Engineer: The target is a polysaccharide biosynthesis protein from Clostridioides difficile.

Target sequence: MIPKKIHYVWFGGPKGNIENICINSWKEKLPEYEIVEWNEKNFDIEKEIKGNKFLEECYKRKLWAFISDYTRIKVLYEQGGVYMDTDMQILKDITPLLENNRLICGYEDDREYINGAIIGVEKGHPFLKDLLEYYEKEVLTSSLFTIPKIMTHLMEKNYKKIDPNNYEEGIRVYDKEYFYPFGI

Starting minibinder: SREEAEKLIRELAELAKVLNPDRLTELLMEVFGAVIVSRINGNSDDEIVKQARKYVRKYYERYIERR

Structure prediction before any mutation:
């Protein structure tokens, strides 16, 4: 069962109006969900990336997008729940999207790539472990550096596709249009 | 080489005029990812520029040359 816990990542200064509006929509439409902000106070970046040459260089160069991508995967693996980008306004309860699935995400247009803007998952799901291991073992010999390409690569490499919207291990990949009523 | 780096900069500048912000961010993450990996692997500056140009050339071919 996917926990009713929303994660978002925000490193740096104060949030803007768009982020506050979107996060407030989560509080309004998803009152049963816990909402957790991950930032420098509760995510020790240096500790979490220690020994990872790629991420250490990203941190040194202040390439925060790579650090944020890694943080998303790490907290989902350790705790489960729902990651959402802070520019997503929720229009209605998303719980039906989570039910009977161990992992949910969506496609980009034409199903070419999986989109990482929303990821719902059980704690410790093997796909999230695969993503963590990619940063640890494959990134230095790879040409893939963005979440959509990495997720798509690993999904196709490691999981049997049952049909276009379902993979083994309880993975559901929704078409983009399916998300529109929820605001996603 | 200096000529390759100048070509890279010019091609990036042209792409920045036509790509929407999401596409541009995607390209820059790929370019910086490739640069970081190349530097960790001990590649020369010329090889690093060559690796970065692979990603820029792919976008340039798709969004400028194939219009």
């Amino acid at each position: 069962m996917i926990p009713k816990k929303i994660h978002y990542v925000w490193f740096g200064g104060p949030k803007g109006n768009i982020e506050n509006i979107c996060i407030n929509s989560w509080k309004e439409k998803l009152p049963e969900y816990e909402i957790v902000e991950w930032n420098e106070k509760n995510f020790d970046i240096e500790k979490e990336i220690k020994g990872n040459k790629f991420l250490e260089e990203c941190y040194k160069r202040k390439l925060w997008a790579f650090i944020s991508d890694y943080t998303r995967i790490k907290v989902l693996y350790e705790q489960g729940g729902v990651y959402m980008d802070t520019d997503m306004q929720i229009l209605k309860d998303i719980t039906p999207l989570l039910e009977n699935n161990r992992l949910i995400c969506g496609y980009e247009d034409d199903r070419e790539y999986i989109n990482g803007a929303i990821i719902g998952v059980e704690k410790g799901h093997p796909f999230l472990k695969d993503l963590l291991e990619y940063y640890e073992k494959e990134v230095l010999t790879s040409s893939l550096f963005t979440i959509p390409k990495i997720m798509t690569h690993l999904m196709e490499k490691n999981y049997k596709k049952i049909d276009p919207n379902n993979y083994e291990e309880g993975i559901r990949v929704y078409d983009k249009e399916y998300f529109y009523p929820f605001g996603i | 080489s200096r000529e390759e780096a100048e070509k890279l900069i010019r091609e990036l500048a042209e792409l920045a005029k036509v790509l929407n912000p999401d596409r541009l961010t995607e390209l820059l993450m790929e370019v910086f990812g490739a640069v970081i990996v190349s530097r960790i692997n001990g590649n020369s500056d010329d090889e690093i520029v060559k690796q970065a140009r692979k990603y820029v050339r792919k976008y340039y071919e798709r969004y400028i040359e194939r219009r």

Analyst: Every structure and binding effect here is a computed estimate, not a measurement.

Engineer: Say whether Ile36→Leu/Val37→Ile in the binder raises binding.

Analyst: It doesn't; predicted binding drops sharply. Both residues sit on binder helix 2. Leu36 still meets target Phe54, Glu57 and Cys58 but trades Leu63 for Arg61, while Ile37 keeps target Phe54, Leu140 and Phe145. Such similar contacts explain little, though this largely hydrophobic patch may be sensitive to shape.

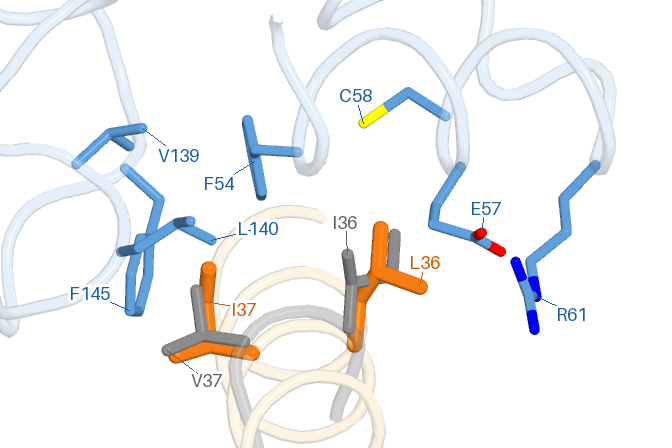
Ile36→Leu/Val37→Ile near target Phe54, Leu140 and Phe145, with old side chains gray, new ones orange and target residues blue. These views use one predicted model apiece and draw its polar contacts as dashes; a bond that most other predictions lack is treated as absent in the text.

Engineer: Does Phe32→Tyr/Ile36→Val leave binding unchanged?

Analyst: Yes, roughly, in the prediction. Tyr32 keeps target Leu63 and adds Phe66, while the shorter Val36 loses Leu63. Binder Asn41 also loses its hydrogen bond to the backbone of target Leu140. Gains and losses may cancel, and the starting sequence remains the working design.

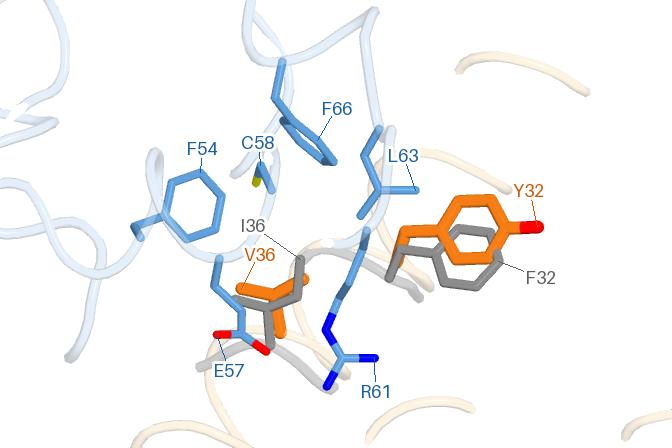
Phe32→Tyr/Ile36→Val beside target Phe54, Leu63 and Phe66.

Engineer: What happens to binding in the Glu30→Tyr/Gly33→Ala variant?

Analyst: It is predicted to go down. Tyr30 lies against target Phe145 and Thr146 but gives up a salt bridge to Lys149, which binder Glu26 takes over. Ala33 presses on target Phe54, Phe66 and Phe145, which glycine only grazed. Binder Tyr55 stops packing against target Ser143 and Phe145, so the added bulk may displace it.

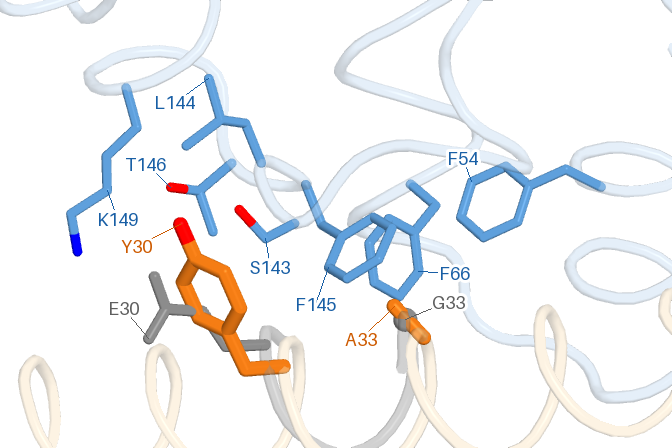
Glu30→Tyr/Gly33→Ala with target Phe54, Phe66, Phe145 and Lys149.

Engineer: Determine whether binding rises after Met29→Glu/Glu30→Ile/Gly33→Leu.

Analyst: No, predicted binding falls steeply, and no reliable pose emerges. A charge replaces the methionine that covered target Ala65 and Phe66, the salt bridge partner of target Lys149 disappears, and leucine enters a narrow aromatic site. Any of these could be responsible.

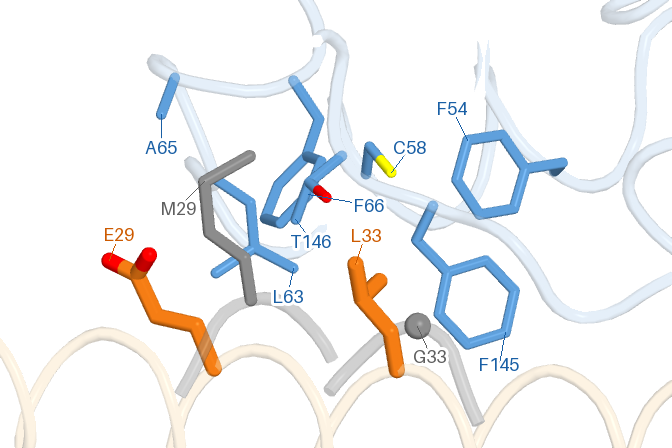
Met29→Glu and Gly33→Leu near target Ala65, Phe66 and Phe145.

Engineer: Is Leu8→Met/Arg39→Glu likely to hurt the interaction?

Analyst: No, it is predicted to help, and this becomes the working design. Binder Arg39 sat near target Arg61, positive against positive, whereas Glu39 forms a salt bridge with it. Position 8, on helix 1, has no stable target contact either way. Turning repulsion into attraction is the likelier cause, although the changes come together.

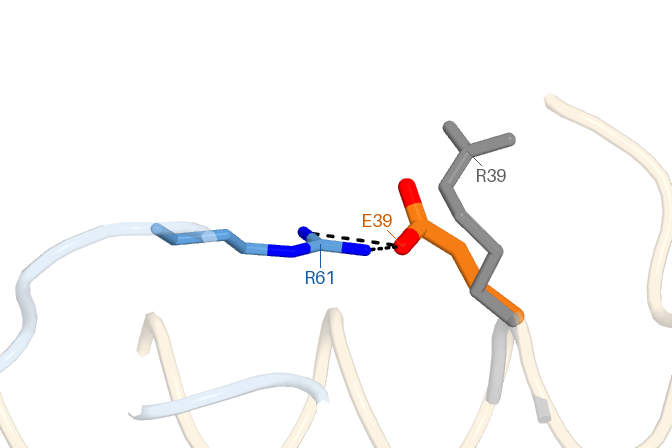
Arg39→Glu beside target Arg61.

Engineer: Say whether Glu3→Arg/Glu30→Ser raises binding.

Analyst: It doesn't; predicted binding is about flat, so neither change is kept. Position 3 makes no lasting target contact. Ser30 only brushes target Lys149 and loses the salt bridge, while binder Glu26 gains a hydrogen bond to target Thr146. The bridge looks dispensable here, perhaps because that bond compensates.

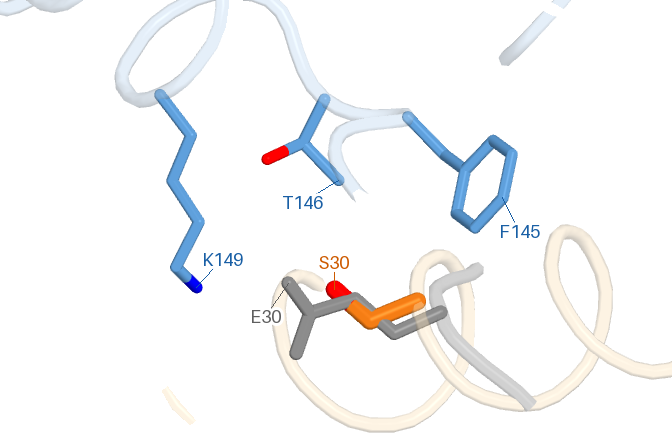
Glu30→Ser near target Phe145, Thr146 and Lys149.

Engineer: Does Glu30→Ser/Ile36→Val/Lys58→Glu leave binding unchanged?

Analyst: No, modelled binding goes down. The bridge to target Lys149 goes again, and Glu58, on binder helix 3, hardly reaches that lysine. Val36 keeps the same neighbours with less bulk. Binder Met29 loses target Thr146, though binder Arg23 pairs with target Asp109. Ser30 and Val36 each appeared in a neutral step, so small losses may add up, or Glu58 may be costly.

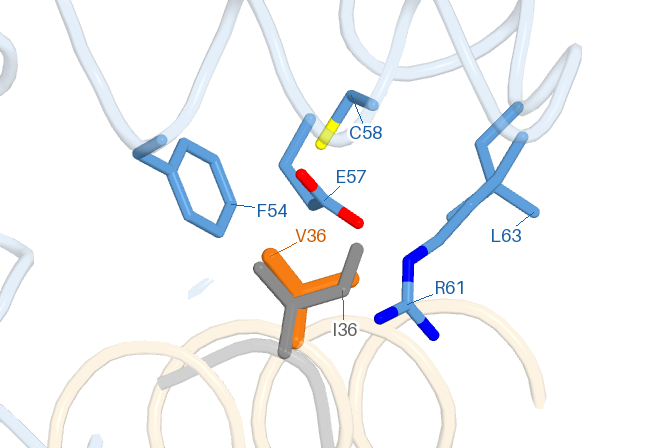
Ile36→Val against target Phe54, Glu57, Cys58 and Arg61.

Engineer: What happens to binding in the Val35→Ile/Ile36→Asn/Tyr55→Phe variant?

Analyst: It likely goes far down, with no dependable pose predicted. Val35 only skimmed target Arg61. Asn36 puts a polar amide where isoleucine covered target Phe54 and Cys58, and Phe55 lacks the hydroxyl that could bond to the backbone of target Ser143. Burying the amide is a plausible cause, but it isn't isolated.

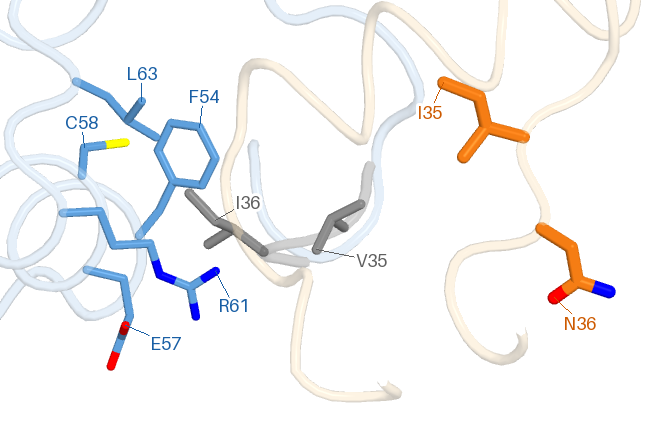
Val35→Ile/Ile36→Asn laid onto the earlier pose, near target Phe54, Cys58 and Arg61.

Engineer: Determine whether binding rises after Glu39→Tyr/Tyr55→Arg.

Analyst: No, it falls in the prediction. Tyr39 rests on target Arg61 without the charge pairing, and Arg55 scarcely meets target Ser143 and Phe145, losing tyrosine's packing and hydrogen bond. Binder Ile36 shifts from target Cys58 toward Leu63, and binder Met29 leaves target Thr146. Losing either the acid or the ring could account for it.

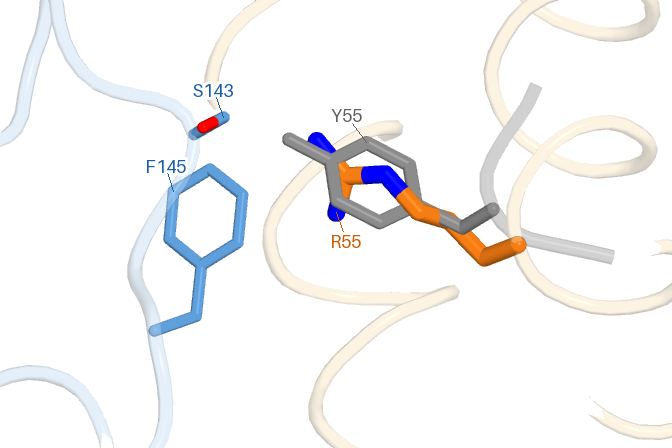
Tyr55→Arg beside target Ser143 and Phe145.

Engineer: Is Ala5→Arg/Val35→Ile/Tyr55→His likely to hurt the interaction?

Analyst: No, it should help, by the prediction, and all three changes enter the working design. His55 keeps a flat ring against target Ser143 and Phe145, though the hydrogen bond goes. Ile35 still just skims target Arg61, and Arg5 makes no steady contact. The contacts don't explain the gain, but they suggest that hydrogen bond is optional.

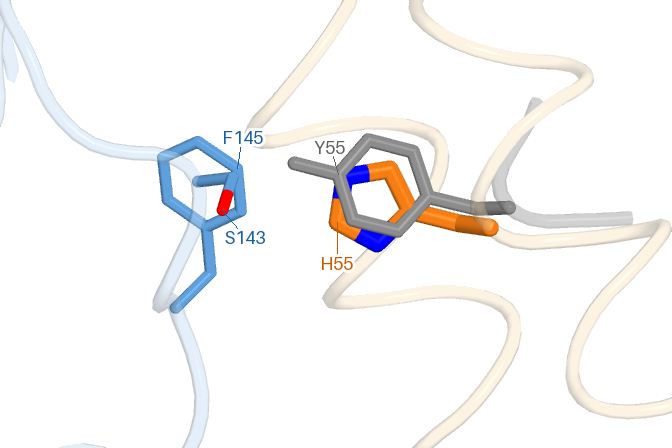
Tyr55→His beside target Ser143 and Phe145.

Engineer: Say whether Met29→Tyr/Ala34→Ser/Arg62→Glu raises binding.

Analyst: It doesn't; it lowers predicted binding. Tyr29 keeps target Ala65 and Phe66 but exchanges Thr146 for Leu63. Ser34, like alanine, hardly touches target Phe145. Reversing the charge at binder position 62 removes a salt bridge to target Glu112, which may matter, as may the stiffer side chain at 29.

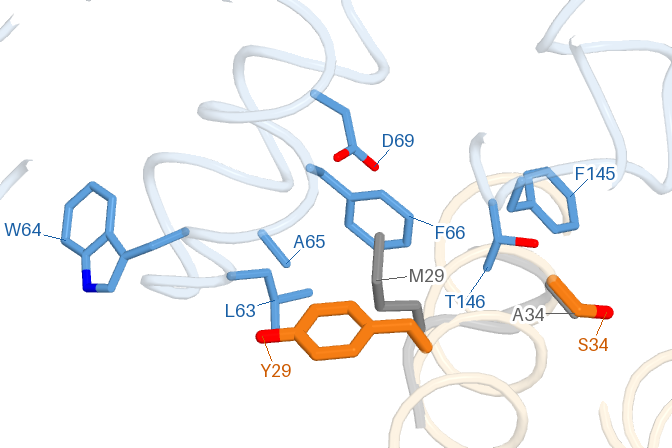
Met29→Tyr/Ala34→Ser near target Leu63, Phe66 and Phe145.

Engineer: Does Met8→Ile/Val37→Leu leave binding unchanged?

Analyst: No, computed binding goes down heavily. Position 8 stays off the interface. Leu37 retains target Leu140 and Phe145 but loses Phe54. Binder Asn41 loses its backbone hydrogen bond, and binder His55 comes away from target Ser143 and Phe145. Both steps that enlarge Val37 fare very poorly, suggesting a valine-sized space.

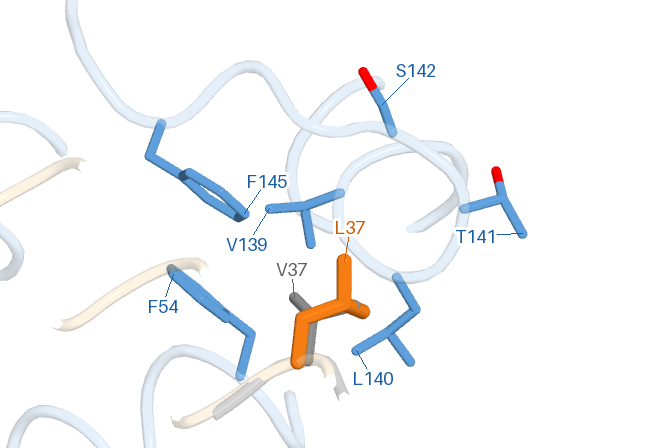
Val37→Leu among target Phe54, Leu140 and Phe145.

Engineer: What happens to binding in the Glu30→Ser/Gly33→Leu variant?

Analyst: It likely drops a long way, and the prediction finds no trustworthy pose. Ser30 cannot form the salt bridge to target Lys149, but that was tolerated in an earlier step. Suspicion therefore falls on Leu33, which probably cannot fit where glycine faces target Phe54, Phe66 and Phe145.

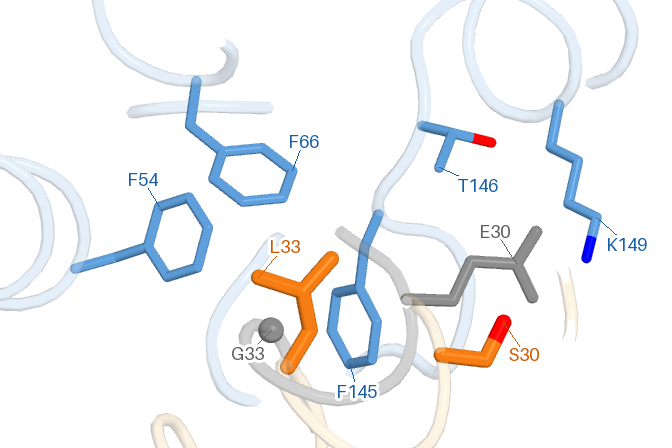
Glu30→Ser/Gly33→Leu near target Phe54, Phe66, Phe145 and Lys149.

Engineer: Determine whether binding rises after Arg23→Ser/Ile40→Phe.

Analyst: No, predicted binding falls. Ser23 gives up a salt bridge to target Glu108. Phe40 meets target Lys53, Glu57 and Leu140 as isoleucine did, yet binder Asn41 loses its hydrogen bond and binder Arg62 its bridge to target Glu112. The ring may nudge the binder aside, or the missing arginine may loosen it.

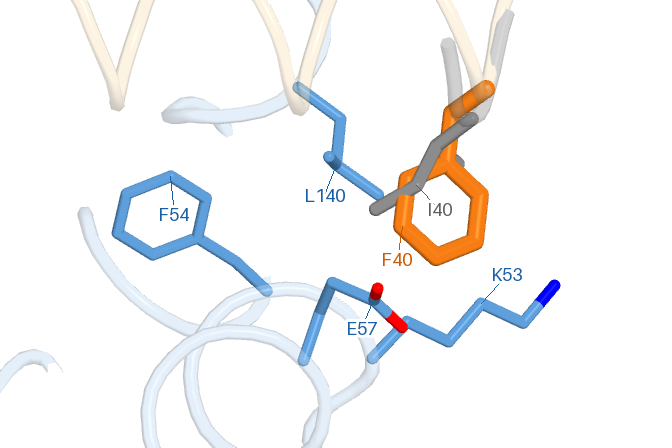
Ile40→Phe against target Lys53, Glu57 and Leu140.

Engineer: Is Met29→Leu/Glu39→Asp likely to hurt the interaction?

Analyst: Yes, it is predicted to hurt. Leu29 still covers target Ala65, Phe66 and Thr146, Asp39 still pairs with target Arg61, and binder Ile36 even adds target Leu63. The contacts don't explain the loss; the longer original side chains may simply fit more comfortably.

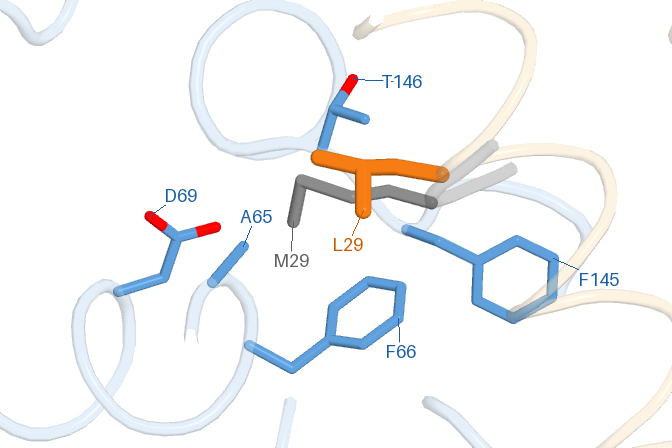
Met29→Leu near target Ala65, Phe66 and Thr146.

Engineer: Which design is best overall, and what does this target want?

Analyst: The working design, carrying Ala5→Arg/Leu8→Met/Val35→Ile/Arg39→Glu/Tyr55→His, has a confidently modelled interface and better predicted binding than the start.

Final sequence: SREEREKMIRELAELAKVLNPDRLTELLMEVFGAIIVSEINGNSDDEIVKQARKHVRKYYERYIERR

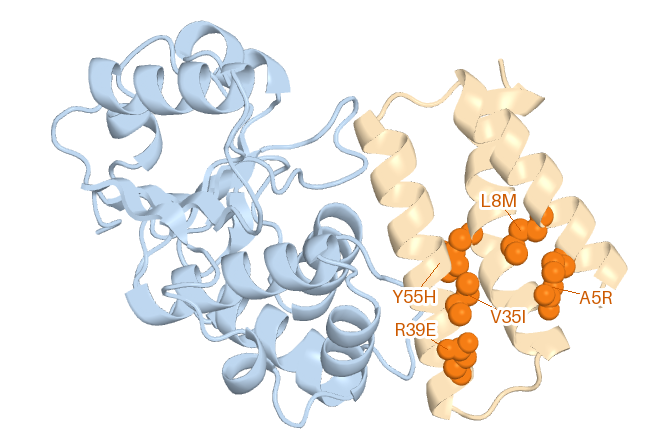
The final complex, with the target pale blue, the binder pale orange and side chains that differ from the start as orange spheres.

The predictions favor a closely fitted hydrophobic face on binder helix 2: Met29 on target Ala65 and Phe66, an aromatic at 32 on target Leu63, Ile36 and Val37 around target Phe54, and Ile40 on target Leu140. Gly33 leaves room for the target's phenylalanines. Binder Asn41 bonds to the backbone of target Leu140, and a ring at binder position 55, histidine in the best design, lies against target Ser143 and Phe145.

Around that face they favor complementary charges: binder Glu39 with target Arg61, binder Arg23 with target Glu108, and binder Arg62 with target Glu112. Binder Glu30's bridge to target Lys149 seems more negotiable.

Since every step combines changes, the cautions are inferences: above all, avoid enlarging binder positions 33 and 37, and be wary of a polar side chain at 36, a charge at 29, or a positive residue facing target Arg61.